# Nanobody design against a PurC-like domain

The target was a purine catabolism PurC-like domain-containing protein from Pseudomonadota.

Target sequence: MPLRISDIVNLPELRTRIFAGSKGIHNTLSWAHVCELSDPTEWLGEGHLLMTTGIGIPKKPKVQAKYIERLSQAGLAGMMIGENMQAPEDLSALAEAAEKFNFPILMTEYGVPFASVTRAVYDAERQ

Starting nanobody, numbered sequentially along the chain: QVQLQESGGGLVQAGGSLRLSCVASGRGSSIIDVVWFRQAPGKERKFVAAIYLDRTRYAESVKGRFTISRDNAKNTVHLQMNSLKPEDTAVYYCHSASEDGQGAYWGKGTQVTVSS

In silico complex, binder last:
């Protein structure tokens, strides 16, 4: 069975919740990796979960919306933001775009290591 | 905690080869994944190659010339760079997800200079 975004949310040790785009929770995923660079679609794509502290998320609403559109059209499974890290204070445009494109945005509690998420995806792929 | 160290950079003439290494040390005995990026002066870091599970990905500009591989016994990832071009001149960084929190580990980088 392919691993899905909803499986990440259902692992209690990852302390991860849906922030927006919940209609995409069944998107399949095969890799989760961290990217703080301005355009992650140069190397992430189909079935990938983007993990970020938020530093690469644009601050301006129109740019936030286009950012989500690019990720969705590149086929990413979704994105995960570390809570209380470096994300812009106002993510309403990001969330609105996520709902429009059915692109799940997850929030993971501060202190949960990103490598733990990558390891969970890795372990599931091997089974 | 994981620490990443790159090595193997240097000066080489166009058409030559270099082999970069990224050594991971710290928690655990195995590397899950590693991504190589490079940064030319005045430019953003750009993707080069990634290895995760038994899969690899390459930037279009390096396909057929670069090969990424893993040596789990030594917790080391290699980037074999063949048919080097002046455009490959950059600082090369290895990159992995943080084990201590949210964010990423970056190595300090190794300089690759390809002369005409």
């Amino acid at each position: 069975m392919p691993l899905r975004i909803s499986d990440i949310v259902n692992l209690p040790e990852l302390r991860t919740r849906i922030f927006a785009g919940s209609k995409g929770i069944h998107n399949t995923l095969s890799w989760a990796h961290v990217c703080e660079l301005s355009d992650p679609t140069e190397w992430l794509g189909e079935g990938h979960l983007l993990m970020t502290t938020g530093i690469g998320i644009p601050k301006k609403p129109k740019v936030q919306a286009k950012y989500i559109e690019r990720l969705s059209q590149a086929g990413l499974a979704g994105m995960m933001i570390g809570e209380n890290m470096q994300a812009p204070e106002d993510l309403s445009a990001l969330a609105e775009a996520a709902e429009k494109f059915n692109f799940p945005i997850l929030m993971t509690e501060y202190g949960v290591p990103f490598a733990s998420v990558t390891r969970a995806v890795y372990d599931a792929e091997r089974q | 905690q994981v620490q990443l160290q790159e090595s193997g950079g240097g000066l080489v003439q166009a058409g030559g080869s270099l082999r970069l290494s990224c050594v991971a040390s710290g928690r655990g005995s195995s590397i899950i994944d590693v991504v190589w990026f490079r940064q030319a002066p005045g430019k953003e870091r750009k993707f080069v190659a990634a290895i995760y599970l038994d899969r690899t990905r390459y930037a279009e500009s390096v396909k057929g010339r670069f090969t990424i591989s893993r040596d789990n016994a030594k917790n080391t990832v290699h980037l074999q760079m063949n048919s080097l071009k002046p455009e490959d001149t950059a600082v090369y960084y290895c990159h992995s997800a943080s084990e201590d929190g949210q964010g990423a580990y970056w190595g300090k980088g190794t300089q690759v200079t390809v002369s005409s």

All structures and outcomes here were computed, and none was confirmed by experiment.

## CDR3 and the CDR2 edge

In round 1, the R57Y/S96Q/E99M variant showed poorer predicted binding than the starting nanobody, which remained the reference. In CDR2, R57 had hydrogen-bonded to the backbone of target W43 and packed against H48, whereas Y57 lay against H33 and W43. In CDR3, S96 had grazed target H33 and V34, and Q96 found no stable partner. Position 99 moved from target A115 to a patch including M85, V112 and F114. The whole pose shifted, and binder G101 lost its backbone hydrogen bond with target F114. No single change could be blamed.

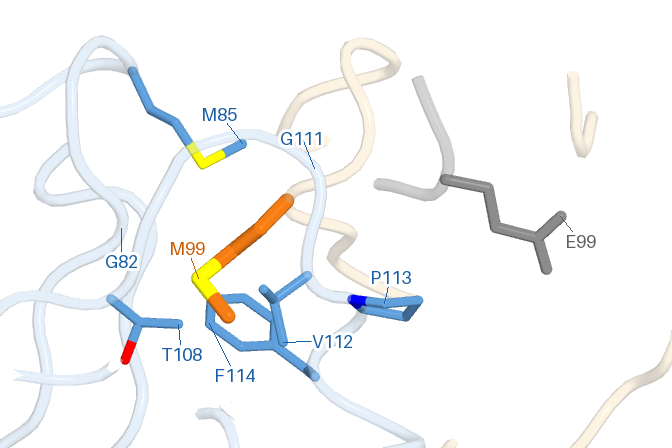
E99M near target M85, V112 and F114, with the old binder laid onto the new pose (old side chain gray, new one orange, target residues blue). Each close-up shows one of several predicted models, with close polar atoms joined by dashes; only those that persist from model to model count as bonds in the text.

Round 2 introduced A104K in CDR3, and the predicted consequence was weakened binding. The alanine had rested on target V34, while the lysine reached to Q86. Nearby, the hydrogen bonds from binder G101 and Q102 to the backbone of target F114, E109 and V112 disappeared, although Q102 gained one to Y110. A long, charged side chain probably unseated the loop.

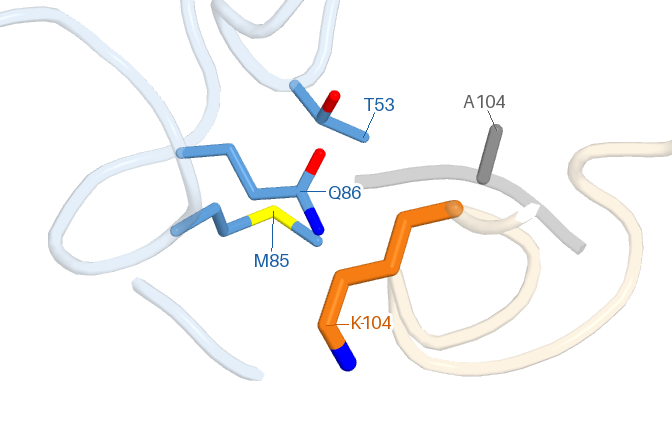
A104K near target T53, M85 and Q86, with the old binder laid onto the new pose.

## Around target W31 and W43

Round 3 made R57V, which would be expected to come out level with the reference if tested. Valine made no lasting contact in place of the arginine's interactions with target W43 and H48, suggesting that these contributed little overall. The change was not kept.

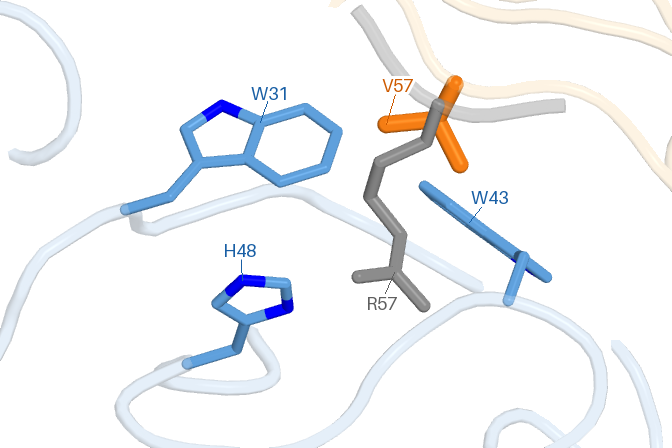
R57V beside target W31, W43 and H48.

Applied to the reference in round 4, V35I disfavored binding in the model. This CDR1 valine had packed against target W31, H33 and W43. Isoleucine retained H33 and W43 but lost W31, and binder Q102 left target M85. The aromatic cluster may have had little room for an extra carbon.

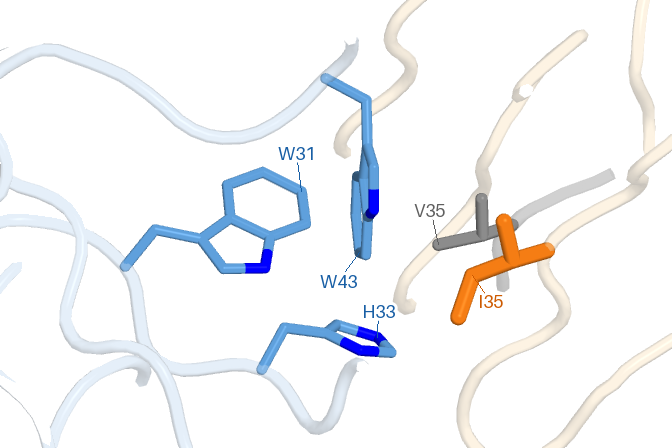
V35I among target W31, H33 and W43.

After R57L in round 5, the binder was predicted to bind more tightly, and this variant became the reference. Leucine gave up the arginine's hydrogen bond and only brushed target W31, W43 and H48. The gains lay elsewhere: binder D33 packed against W31, and Y52 hydrogen-bonded to H48. Since valine had brought no benefit, removing the charge did not seem sufficient. Leucine's shape may have helped the surrounding residues settle.

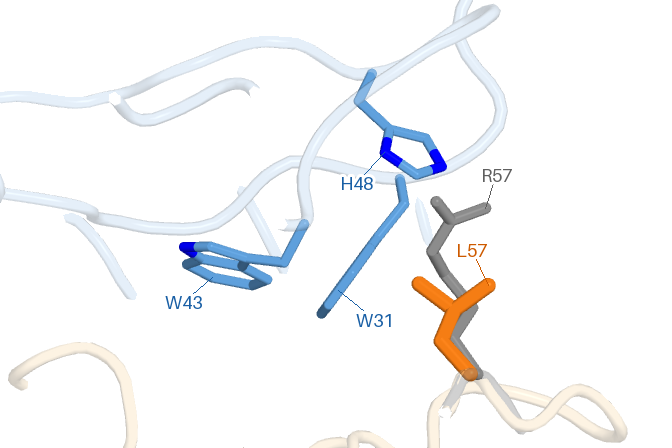
R57L beside target W31, W43 and H48.

In round 6, the V35T/Y52R/L57K variant showed much poorer predicted binding. It could not be placed reliably on the target, so its contacts were unknown. In the reference, V35 and the CDR2 residues Y52 and L57 had all faced the aromatic surface around target W31. Polar and positively charged replacements plausibly suited that surface badly, but their individual effects were not separated.

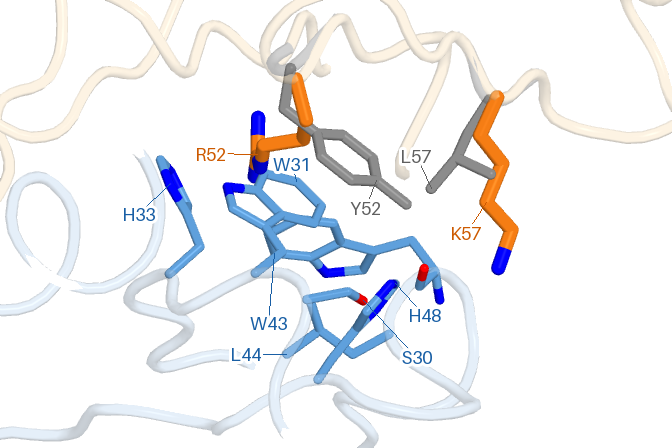
Y52R and L57K near target W31, H33, W43 and H48, with the variant laid onto the earlier design's pose.

## CDR1 and the CDR3 tip

Round 7 combined I32F/D33R/G101L, and the predicted consequence was greatly weakened binding. Again the binding mode was uncertain. In CDR1, I32 had packed against target T118, R119 and Y122, and D33 had hydrogen-bonded to W31. In CDR3, G101 had paired with the backbone of F114. Added bulk, a reversed charge or the loss of glycine's flexibility could each have been responsible.

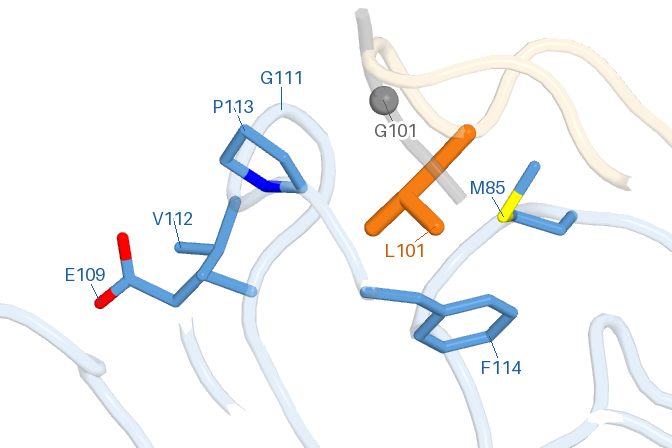
G101L near target M85, V112, P113 and F114.

Round 8 made D33E, which would be expected to fall behind the reference if tested. The longer acid lost the aspartate's hydrogen bond and packing with target W31 and merely skimmed A32 and H33. Binder V35 also left W31 and H33, and E44 lost a hydrogen bond to target S38. Binder Y52 and D54 gained contacts with target Y122, apparently without compensating. In this setting, glutamate seemed to lack a good polar partner.

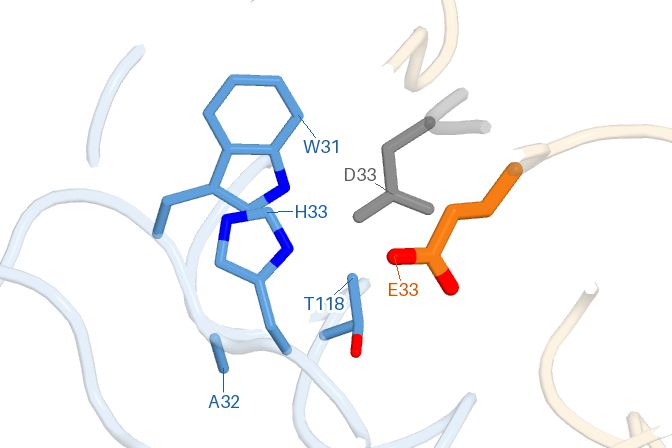
D33E near target W31, A32, H33 and T118.

Applied to the reference in round 9, L53F/E99D/Q102P favored binding in the model, and all three changes were carried forward. In CDR2, F53 kept the leucine's contacts with target Y122 and E125 and exchanged R126 for V121. D99 only grazed target P113 and A115, where E99 had packed on A115. Q102 had hydrogen-bonded to the backbone of target T108, E109 and V112, while P102 instead packed against M85, Y110 and F114. Proline may have stiffened the loop while fitting this hydrophobic patch, though no change was tested alone.

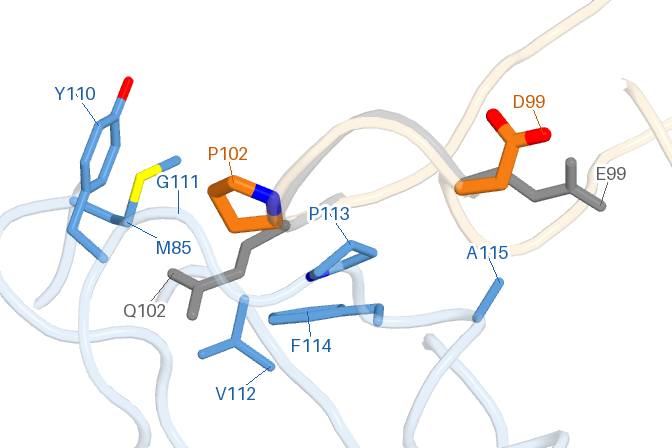
Q102P and E99D near target M85, Y110, P113, F114 and A115.

After D33E was made again in round 10, the binder was predicted to bind more tightly, and the variant became the reference. By then D33 was hydrogen-bonding to target H33, and E33 preserved that bond. Binder F53 gained packing against target W31, and framework F47 against E42. The contrast with round 8 suggested that the value of the longer acid depended on its surroundings, perhaps on whether it could engage H33.

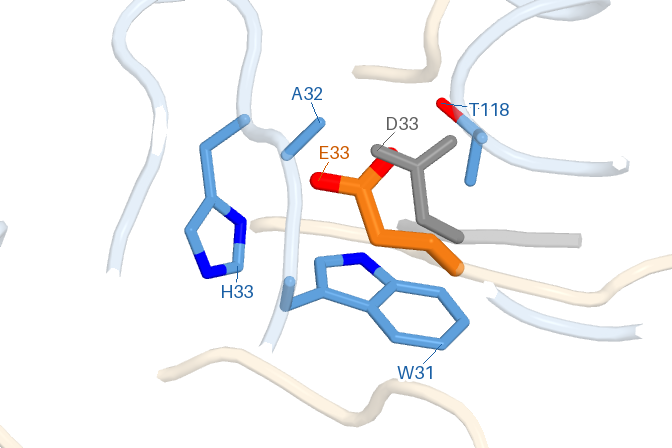
D33E near target W31, A32, H33 and T118.

## The helical face of the target and its margins

In round 11, the V35R/F53W/G103Y variant showed much poorer predicted binding. R35 still lay against target W43, as the valine had. W53 kept target W31 and Y122 but moved from E125 and R126 to T118 and R119, hydrogen-bonding to T118. In CDR3, Y103 packed against target M85 and Y110 and hydrogen-bonded to the latter, where glycine had hardly met the target. Meanwhile, binder I32 lost target R119 and Y122. The tryptophan may have displaced it, but the combination left the cause open. New contacts were evidently no guarantee of a better prediction.

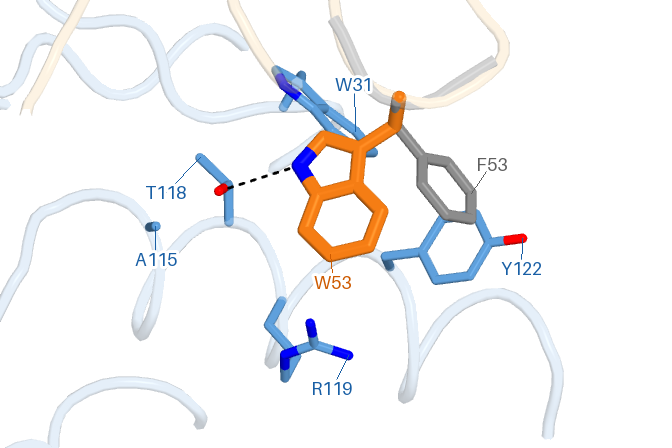
F53W near target W31, T118, R119 and Y122, with the old binder laid onto the new pose.

Round 12 combined F53V/S98T/P102L, and the predicted consequence was greatly weakened binding. Of the phenylalanine's partners, V53 retained only target Y122. In CDR3, T98 lost the backbone hydrogen bonds that S98 had made with target F114 and A115. L102 scarcely reached target M85 and Y110, against which proline had packed. Binder I32 again left target R119 and Y122. All three positions lost contacts, so the decline could not be assigned to one.

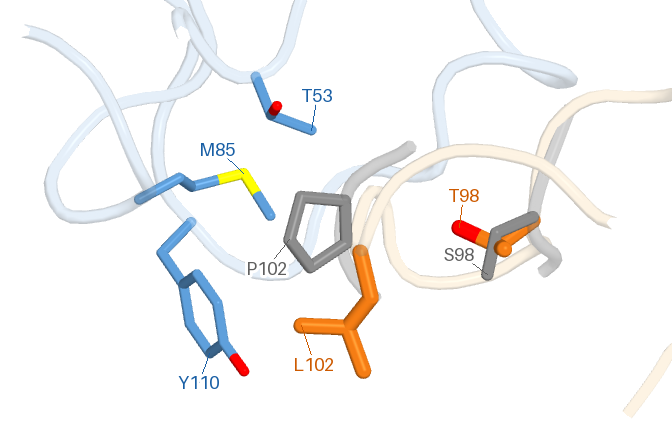
P102L and S98T near target T53, M85 and Y110, with the old binder laid onto the new pose.

Round 13 made D99R, which would be expected to trail the reference if tested. Arginine packed against target A115, which aspartate had only brushed, and binder F47 lost its packing on target E42. These small differences did not clearly explain the outcome.

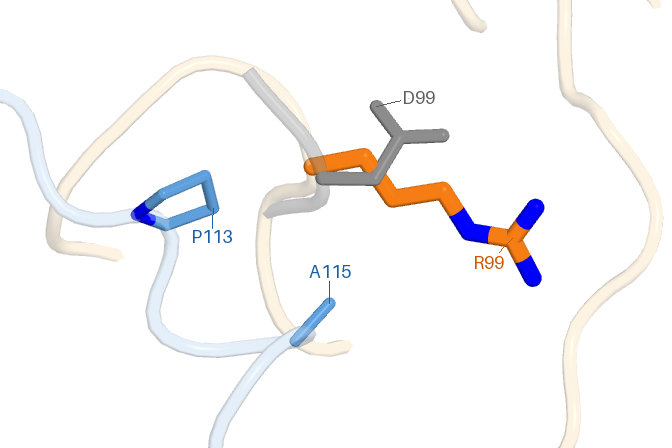
D99R beside target P113 and A115.

Applied to the reference in round 14, S98I strongly disfavored binding in the model. The backbone hydrogen bonds to target F114 and A115 were lost, leaving only glancing contact with P113 and A115. Threonine had accompanied the same loss in round 12. Both residues branch at the beta carbon, which may have kept the loop from lying close enough for backbone pairing.

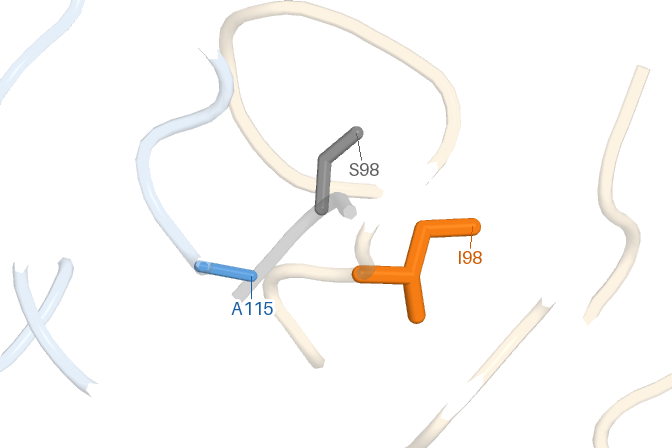
S98I beside target A115.

After S30E in round 15, the binder was predicted to bind about as before, and the change was not kept. At this CDR1 position, serine and glutamate alike only grazed target R119. The added negative charge formed no salt bridge, consistent with a peripheral site.

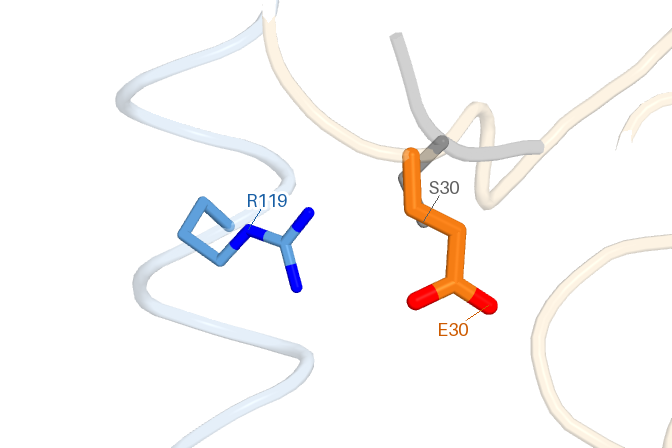
S30E beside target R119.

## The complex as a whole

The best design was the reference established in round 10, carrying D33E/L53F/R57L/E99D/Q102P. Its predicted binding was far better than that of the starting nanobody, and its interface was modelled with confidence.

Final sequence: QVQLQESGGGLVQAGGSLRLSCVASGRGSSIIEVVWFRQAPGKERKFVAAIYFDRTLYAESVKGRFTISRDNAKNTVHLQMNSLKPEDTAVYYCHSASDDGPGAYWGKGTQVTVSS

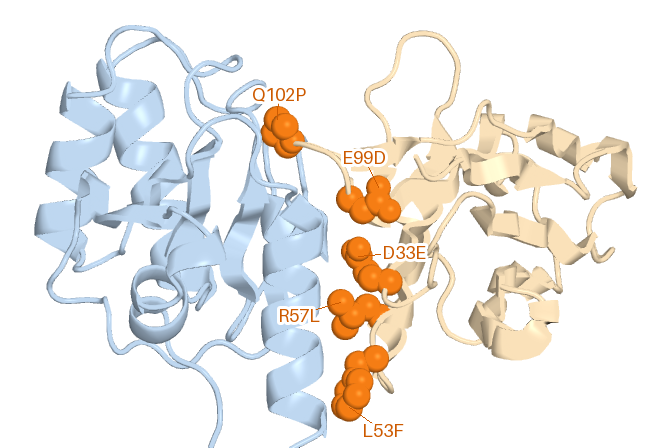
The final complex, with the target in pale blue, the binder in pale orange and the side chains that differ from the start as orange spheres.

The predictions favored a binder whose CDR3 lay close against target F114 and A115. Binder S98 and G101 supplied the backbone pairing, with small residues at 97 and 104 alongside. P102 covered target M85, Y110 and F114, although its benefit was seen only together with F53 and D99.

Across the target's aromatic surface and adjoining helix, the favored side chains were mostly hydrophobic: valine at binder 35 against W43, isoleucine at 32 against T118, R119 and Y122, tyrosine at 52 against W31 and H33, phenylalanine at 53 between W31 and Y122, and leucine at 57 on the edge. Framework F37 and F47 also covered target W43. Polar links ran from binder E44 to target S38, from R55 to E125 and from E33 to H33, with glutamate preferred at 33 only after the round 9 changes.

The predictions argued against isoleucine at binder 98 or 35, lysine at 104 and arginine at 99. They also disfavored combinations that placed positive charge against the target's aromatic residues or pulled binder I32 away from target R119 and Y122.